Minibinder substitutions against a bacterial Glu/Leu/Phe/Val dehydrogenase

Target sequence, possibly one domain of the enzyme: MFVLLTEEQKMVLDIFEEMKNQGHEQVIFNYDKATGLKSIVAIHDTTLGPALGGCRMWDYESTDEALQDVLRLSKGMTYKCGVSGVTYGGGKAVIMGDPKSEKSDELFQAFGSFIETLKGRFYTGTDVGTVGMDFVSAAKQTSYLVGLRQTLLSPSP

Starting binder: MNLDNFSEEDQSKIRKAIYLMKHYKKHGELSEEQFDLLEEVREYMQTNPEIFSSNEELYELIEDFMFFVIIVGLKSQ

This is the structural model for those sequences.
Amino acid sequence: MFVLLTEEQKMVLDIFEEMKNQGHEQVIFNYDKATGLKSIVAIHDTTLGPALGGCRMWDYESTDEALQDVLRLSKGMTYKCGVSGVTYGGGKAVIMGDPKSEKSDELFQAFGSFIETLKGRFYTGTDVGTVGMDFVSAAKQTSYLVGLRQTLLSPSP
Amino acid sequence: MNLDNFSEEDQSKIRKAIYLMKHYKKHGELSEEQFDLLEEVREYMQTNPEIFSSNEELYELIEDFMFFVIIVGLKSQ
Repeated sequence: MFVLLTEEQKMVLDIFEEMKNQGHEQVIFNYDKATGLKSIVAIHDTTLGPALGGCRMWDYESTDEALQDVLRLSKGMTYKCGVSGVTYGGGKAVIMGDPKSEKSDELFQAFGSFIETLKGRFYTGTDVGTVGMDFVSAAKQTSYLVGLRQTLLSPSP
Repeated sequence: MNLDNFSEEDQSKIRKAIYLMKHYKKHGELSEEQFDLLEEVREYMQTNPEIFSSNEELYELIEDFMFFVIIVGLKSQ
């Protein structure tokens, strides 16, 4: 009797096979030694314009978990932008870490520096685990951010 | 969607997210009060990840809401 594998039970994450099968253009890993920042950006598509997607901060159990998330989410952004008529492609950033205990100004400045190195191929905003104050820190190092207008200022009563 | 397993505050925030997305889809804009509500709901969702992971249908709703927040942010520049 042979073992029958479902699509969800594929044994090994082969990043190039995943990129080929899902259609991703780039996956960029960044490690900042000074802060310990572990971040991944996936750029799925740039046909209509720069890649656009949020930055999720999550206490991932493994790099493979973070990678599966960033691949799935960046591809989803391509379709959401296309359906909405937005002239952006799909992208996503993830930060590996517990958002309740591992945030700092330095961490998000390092993230901003990473985004700046992408030279406008990717624009990012907040997502699950990140908030606008985190991106005030990132904005010290990059302008490739969305939704950082003074929305962090308390709503006027 | 069945929200009975969620706290009253979670249920309230989920309904507000749905309301804001439907209103924007219909009218193409939000009032200042609706922007204030958007920020309240966004911050709640972003800082309470247990809601995010507790239900597959809610997971998709929250991801749709996060996309919506991005779109609103782009158009309000």

Binder helix 2 meets target Trp58 and the loop from Thr126 to Thr130. Helix 3 crosses a basic patch (target Arg56, Arg72, Lys80) and a largely nonpolar surface (target Leu52, Met77, Val86, Tyr88, Val146). All structures and outcomes here are predicted, not measured.

Mutant 1 changes binder Glu32 to Asp, Met45 to Ile and Tyr59 to Lys. Only Tyr59 has steady contacts, hydrogen bonding to target Arg56 and Arg72. The combination is predicted to enhance affinity and becomes the baseline. Asp32 and Ile45 make no steady contact and Lys59 sits near the like-charged target Arg72, so the substituted residues' contacts do not explain the gain.

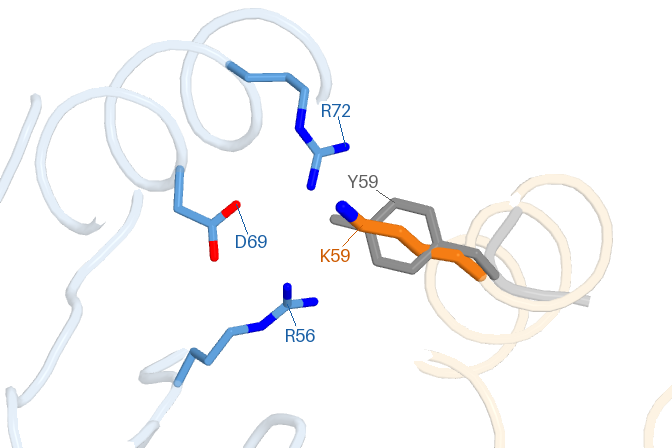
Tyr59 to Lys, with the old side chain gray, the new one orange, and target Arg56, Asp69 and Arg72 blue. These views use one predicted model apiece and draw its polar contacts as dashes; the description keeps to bonds found in a majority of the models.

Mutant 2 changes Glu39 to Thr, Gln46 to Glu and Lys59 to Leu. Gln46 hydrogen bonds to target Thr126 and the backbone of Gly129 and Thr130. With these in place, the modelled binder falls far below the baseline. The pose shifts and Glu46 loses the backbone bonds, perhaps because its charge suits target Asp127 poorly.

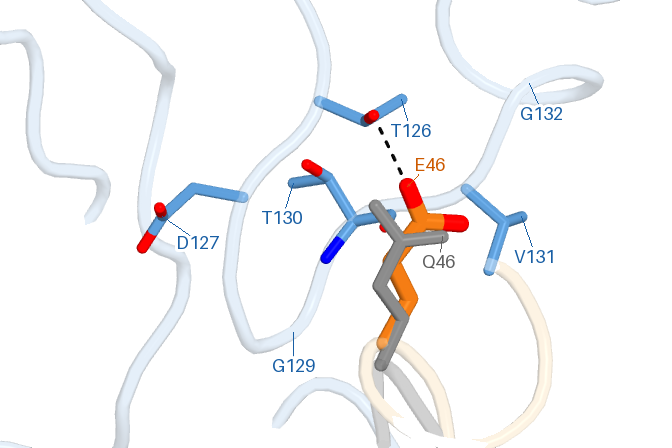
Gln46 to Glu beside target Thr126, Asp127 and Thr130.

Mutant 3 changes Gln46 to Leu, Glu63 to Asp and Leu74 to Met. Glu63 pairs with target Arg56 and Arg72, and Leu74 rests on target Tyr88 and Val146. The set appears to impair predicted binding. Asp63 and Met74 keep those contacts, which points to Leu46 and its lost hydrogen bonds.

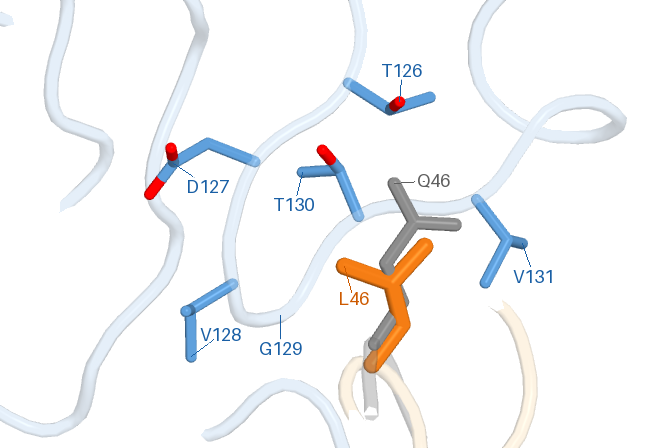
Gln46 to Leu beside target Asp127, Val128 and Val131.

Mutant 4 changes Arg42 to Lys, Glu63 to Tyr and Asp64 to Thr. Arg42 hydrogen bonds to target Thr126, and both acids form salt bridges to the basic patch. Computationally, this binder binds much less favorably than the baseline. All those bonds disappear, and leaving the patch without countercharges is the likely cost.

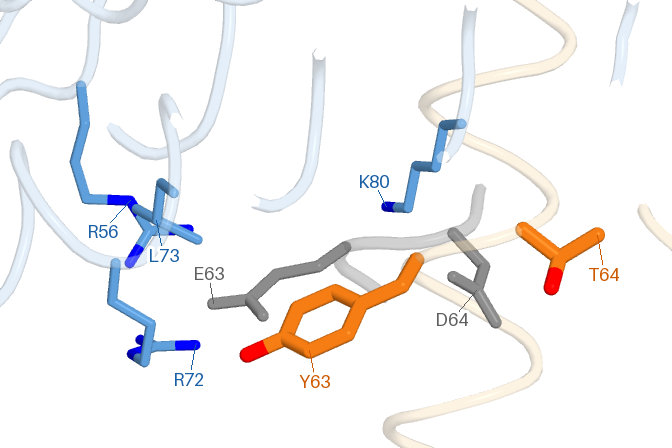
Glu63 to Tyr and Asp64 to Thr with target Arg56, Arg72 and Lys80.

Mutant 5 changes Phe52 to Leu, Ile70 to Phe and Ile71 to Tyr. Phe52 lies against target Arg56, Trp58 and Val128, and the isoleucines against target Leu52 and Val86. Predicted association is disfavored relative to the baseline. Phe70 moves onto target Gly53 and Gly54 while Leu74 loses target Tyr88, suggesting that the rings crowd helix 3.

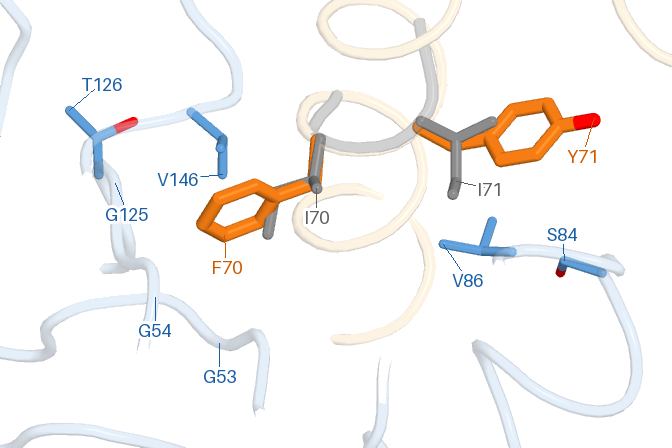
Ile70 to Phe and Ile71 to Tyr with target Gly53, Val86 and Val146.

Mutant 6 changes Phe52 to Val, Met66 to Asn and Phe67 to Tyr. Met66 touches target Asp127, and Phe67 nestles among target Met77, Lys80, Cys81 and Ser84. The variant is predicted to reduce affinity sharply. Tyr67 gains hydrogen bonds but leaves target Cys81, and Val52 scarcely reaches the target. The new polar contacts may not repay the lost packing.

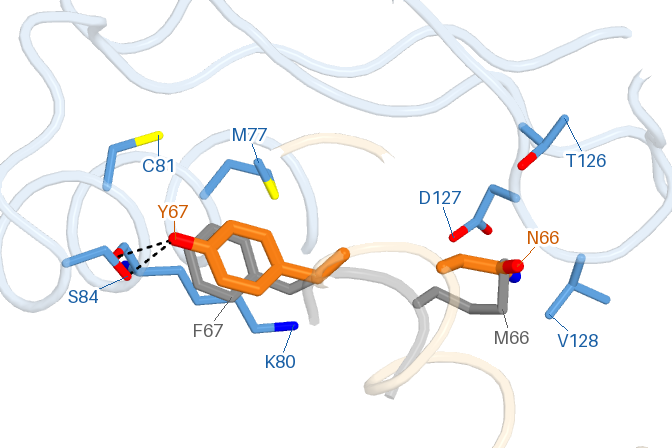
Phe67 to Tyr and Met66 to Asn with target Met77, Ser84 and Asp127.

Mutant 7 changes Gln46 to Arg, Phe52 to Tyr and Ser53 to His. Phe52 and Ser53 both touch target Trp58. With these in place, the modelled binder underperforms the baseline. The pose shifts, Tyr52 hydrogen bonds to target Arg56 and Arg72, and Glu63 loses its bridge to Arg56, possibly through competition.

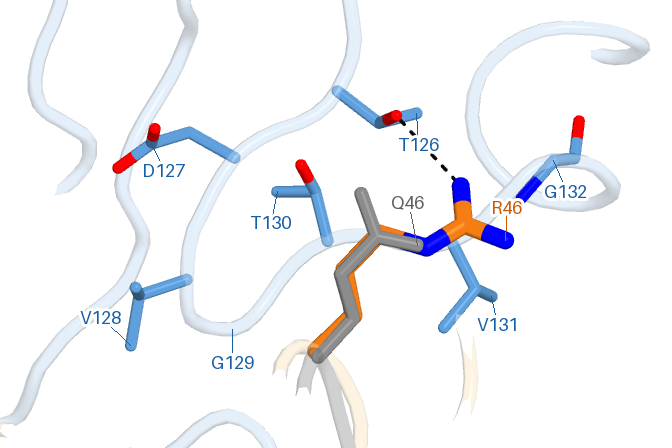
Gln46 to Arg beside target Thr126, Asp127 and Val131.

Mutant 8 changes Gln46 to His, Glu63 to Gln and Phe67 to Trp, at the target's loop, basic patch and Met77 respectively. The set appears to impair predicted binding severely. No reliable pose emerges, so lost charge and excess bulk remain guesses.

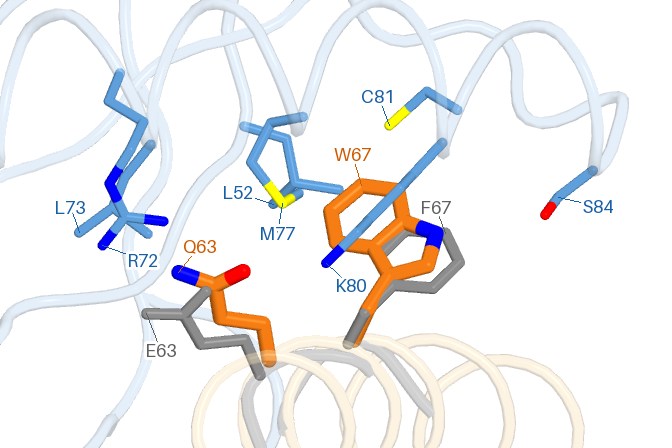
Phe67 to Trp and Glu63 to Gln, laid onto the baseline pose, with target Arg72, Met77 and Lys80.

Mutant 9 changes Gln46 to Glu, Ile71 to Leu and Leu74 to Phe. Gln46 holds the target loop and the others cover the nonpolar surface. Computationally, binding compares unfavorably with the baseline. Phe74 keeps its predecessor's partners, but Glu46 again loses the backbone bonds and Leu71 only grazes target Val86. Either loss could contribute.

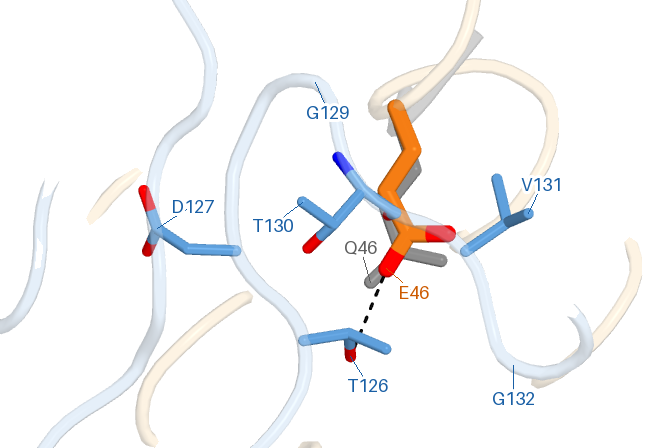
Gln46 to Glu beside target Thr126, Gly129 and Val131.

Mutant 10 changes Ser53 to Leu, Glu63 to Asp and Gly73 to Arg. Ser53 touches target Trp58, Glu63 bridges the target arginines, and Gly73 brushes target Gly147. Predicted association is favored, and this becomes the baseline. Leu53 spreads over target Arg56, Trp58 and Val128, Arg73 lies against target Gly147, and Asp63 keeps the bridges. Added packing plausibly helps.

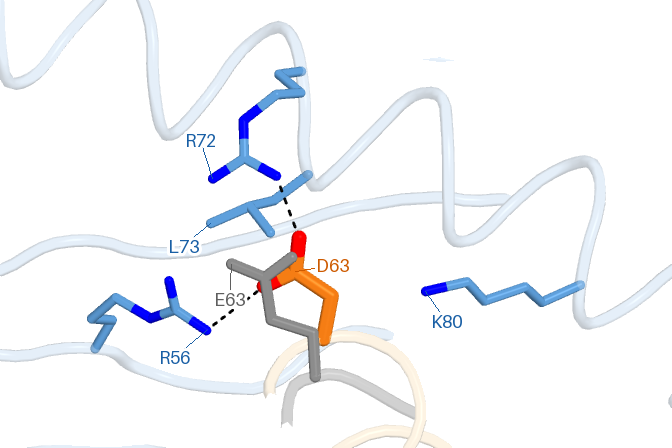
Glu63 to Asp with target Arg56, Arg72, Leu73 and Lys80.

Mutant 11 changes Glu43 to Gln, Glu50 to Asp and Leu53 to Tyr. Glu50 and Leu53 share target Trp58, and Glu50 also pairs with target Lys100. The variant is predicted to reduce affinity greatly. Asp50 loses the salt bridge and Tyr53 retains only Trp58, so the ring may fit less well than leucine.

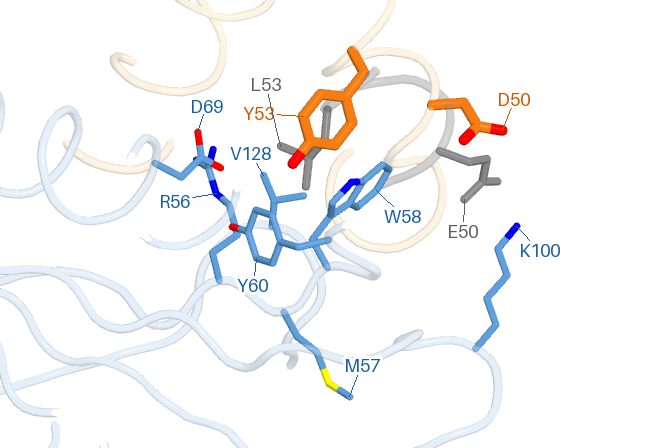
Leu53 to Tyr and Glu50 to Asp with target Arg56, Trp58 and Lys100.

Mutant 12 changes Glu43 to Ala, Pro49 to Val and Ile71 to Tyr. Pro49 sits on target Trp58 and Pro99, and Ile71 on target Val86. With these in place, the modelled binder trails the baseline by far. Val49 reaches target Val128, Gln46 rearranges its bonds, and Tyr71 adds target Ser84. Tyr71 also features in mutant 5, making its bulk a suspect.

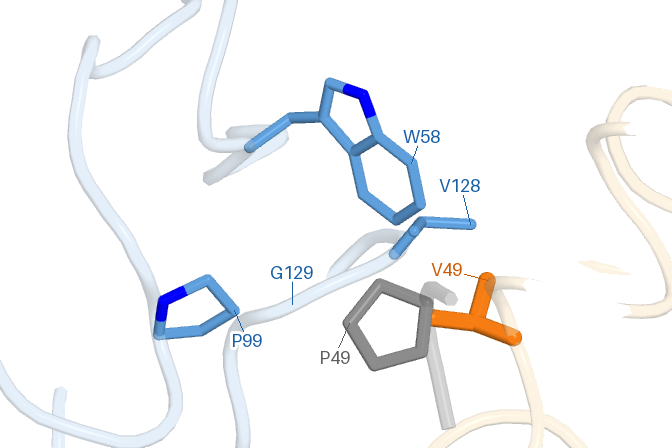
Pro49 to Val with target Trp58, Pro99 and Val128.

Mutant 13 changes Arg42 to Glu, Pro49 to Ala and Met66 to Tyr. Arg42 now lacks a steady partner, and Met66 touches target Asp127 and Val128. The set appears to improve predicted binding and becomes the baseline. Glu42 hydrogen bonds to target Thr126, Tyr66 extends onto that same residue, and Ala49 keeps target Trp58. Fuller coverage of the loop may explain the gain.

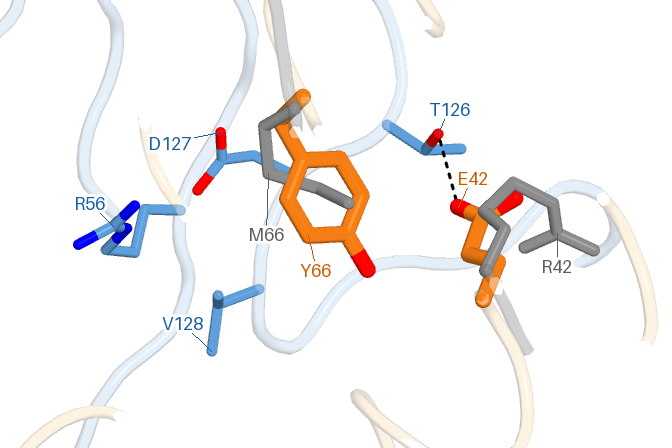
Met66 to Tyr and Arg42 to Glu with target Thr126, Asp127 and Val128.

Mutant 14 changes Ile18 to Phe, Gln46 to Ala and Ile71 to Met. Ile18 has no steady contact, while Gln46 now bonds to the backbone of target Asp127, Gly129 and Thr130. Computationally, binding is far less favorable than the baseline's. Met71 keeps target Val86, but Ala46 hardly reaches the loop and is probably too small.

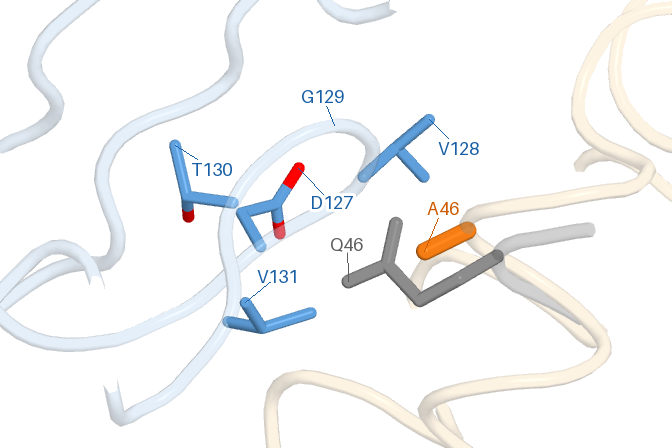
Gln46 to Ala beside target Asp127, Gly129 and Thr130.

Mutant 15 changes Ile70 to Met, Ile71 to Asn and Leu74 to Phe, all on the target's nonpolar surface. Predicted association is disfavored relative to the baseline. Met70 and Phe74 keep the same partners, whereas Asn71 nearly loses target Val86, a likely cost of a short polar side chain there.

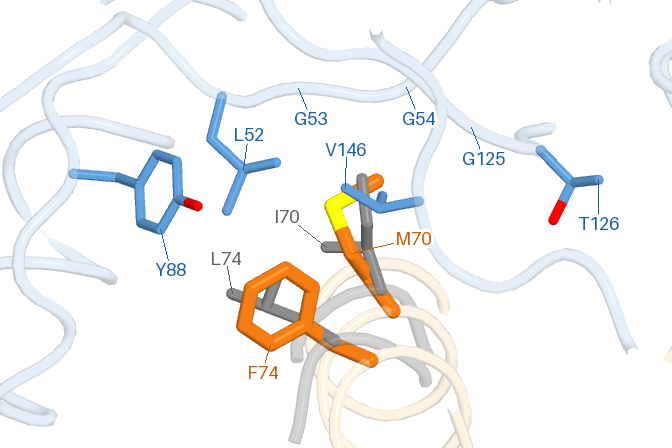
Ile70 to Met and Leu74 to Phe with target Leu52, Tyr88 and Val146.

Mutant 16 changes Asp4 to Ser, Gln46 to Met and Glu50 to Asp. Asp4 has no steady contact, Gln46 holds the loop, and Glu50 touches target Trp58. The variant is predicted to be roughly affinity-neutral, and the baseline stays. Asp50 keeps Trp58, and Met46 lies against target Pro99, Gly129 and Val131, perhaps offsetting lost hydrogen bonds with packing.

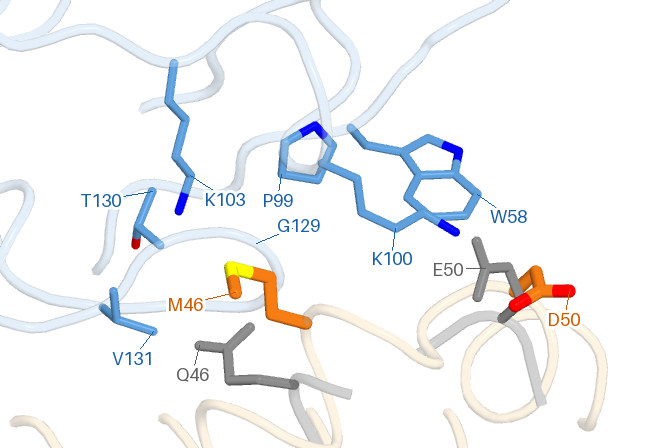
Gln46 to Met and Glu50 to Asp with target Trp58, Pro99 and Val131.

The best design combines mutants 1, 10 and 13: MNLDNFSEEDQSKIRKAIYLMKHYKKHGELSDEQFDLLEEVEEYIQTNAEIFLSNEELKELIDDFYFFVIIVRLKSQ

Its interface is confidently modelled, and it is predicted to bind far better than the start.

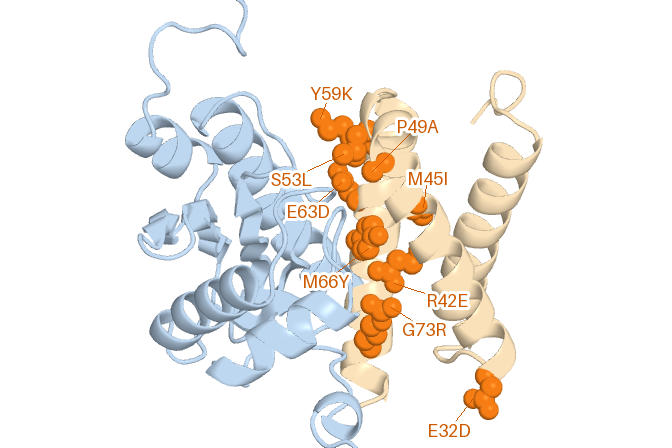
The final complex, with the target pale blue, the binder pale orange and side chains changed from the start as orange spheres.

Because substitutions come in groups, preferences at single positions are inferences. Against the target's basic patch, the predictions favor acids at binder positions 63 and 64, with either Asp or Glu bridging from 63. Along the nonpolar surface they favor binder Phe67, Ile70, Ile71 and Leu74.

At the target loop, they favor binder Glu42 and Tyr66 together with Gln46, whose amide can bond to exposed backbone, although Met46 appears tolerated. Binder Ala49, Glu50 and Leu53 cover target Trp58, and Arg73 reaches target Thr126 and Gly147.

The predictions argue against neutralizing the acids at 63 and 64, charging or truncating position 46, enlarging Phe67, and placing a ring or a polar side chain at position 71.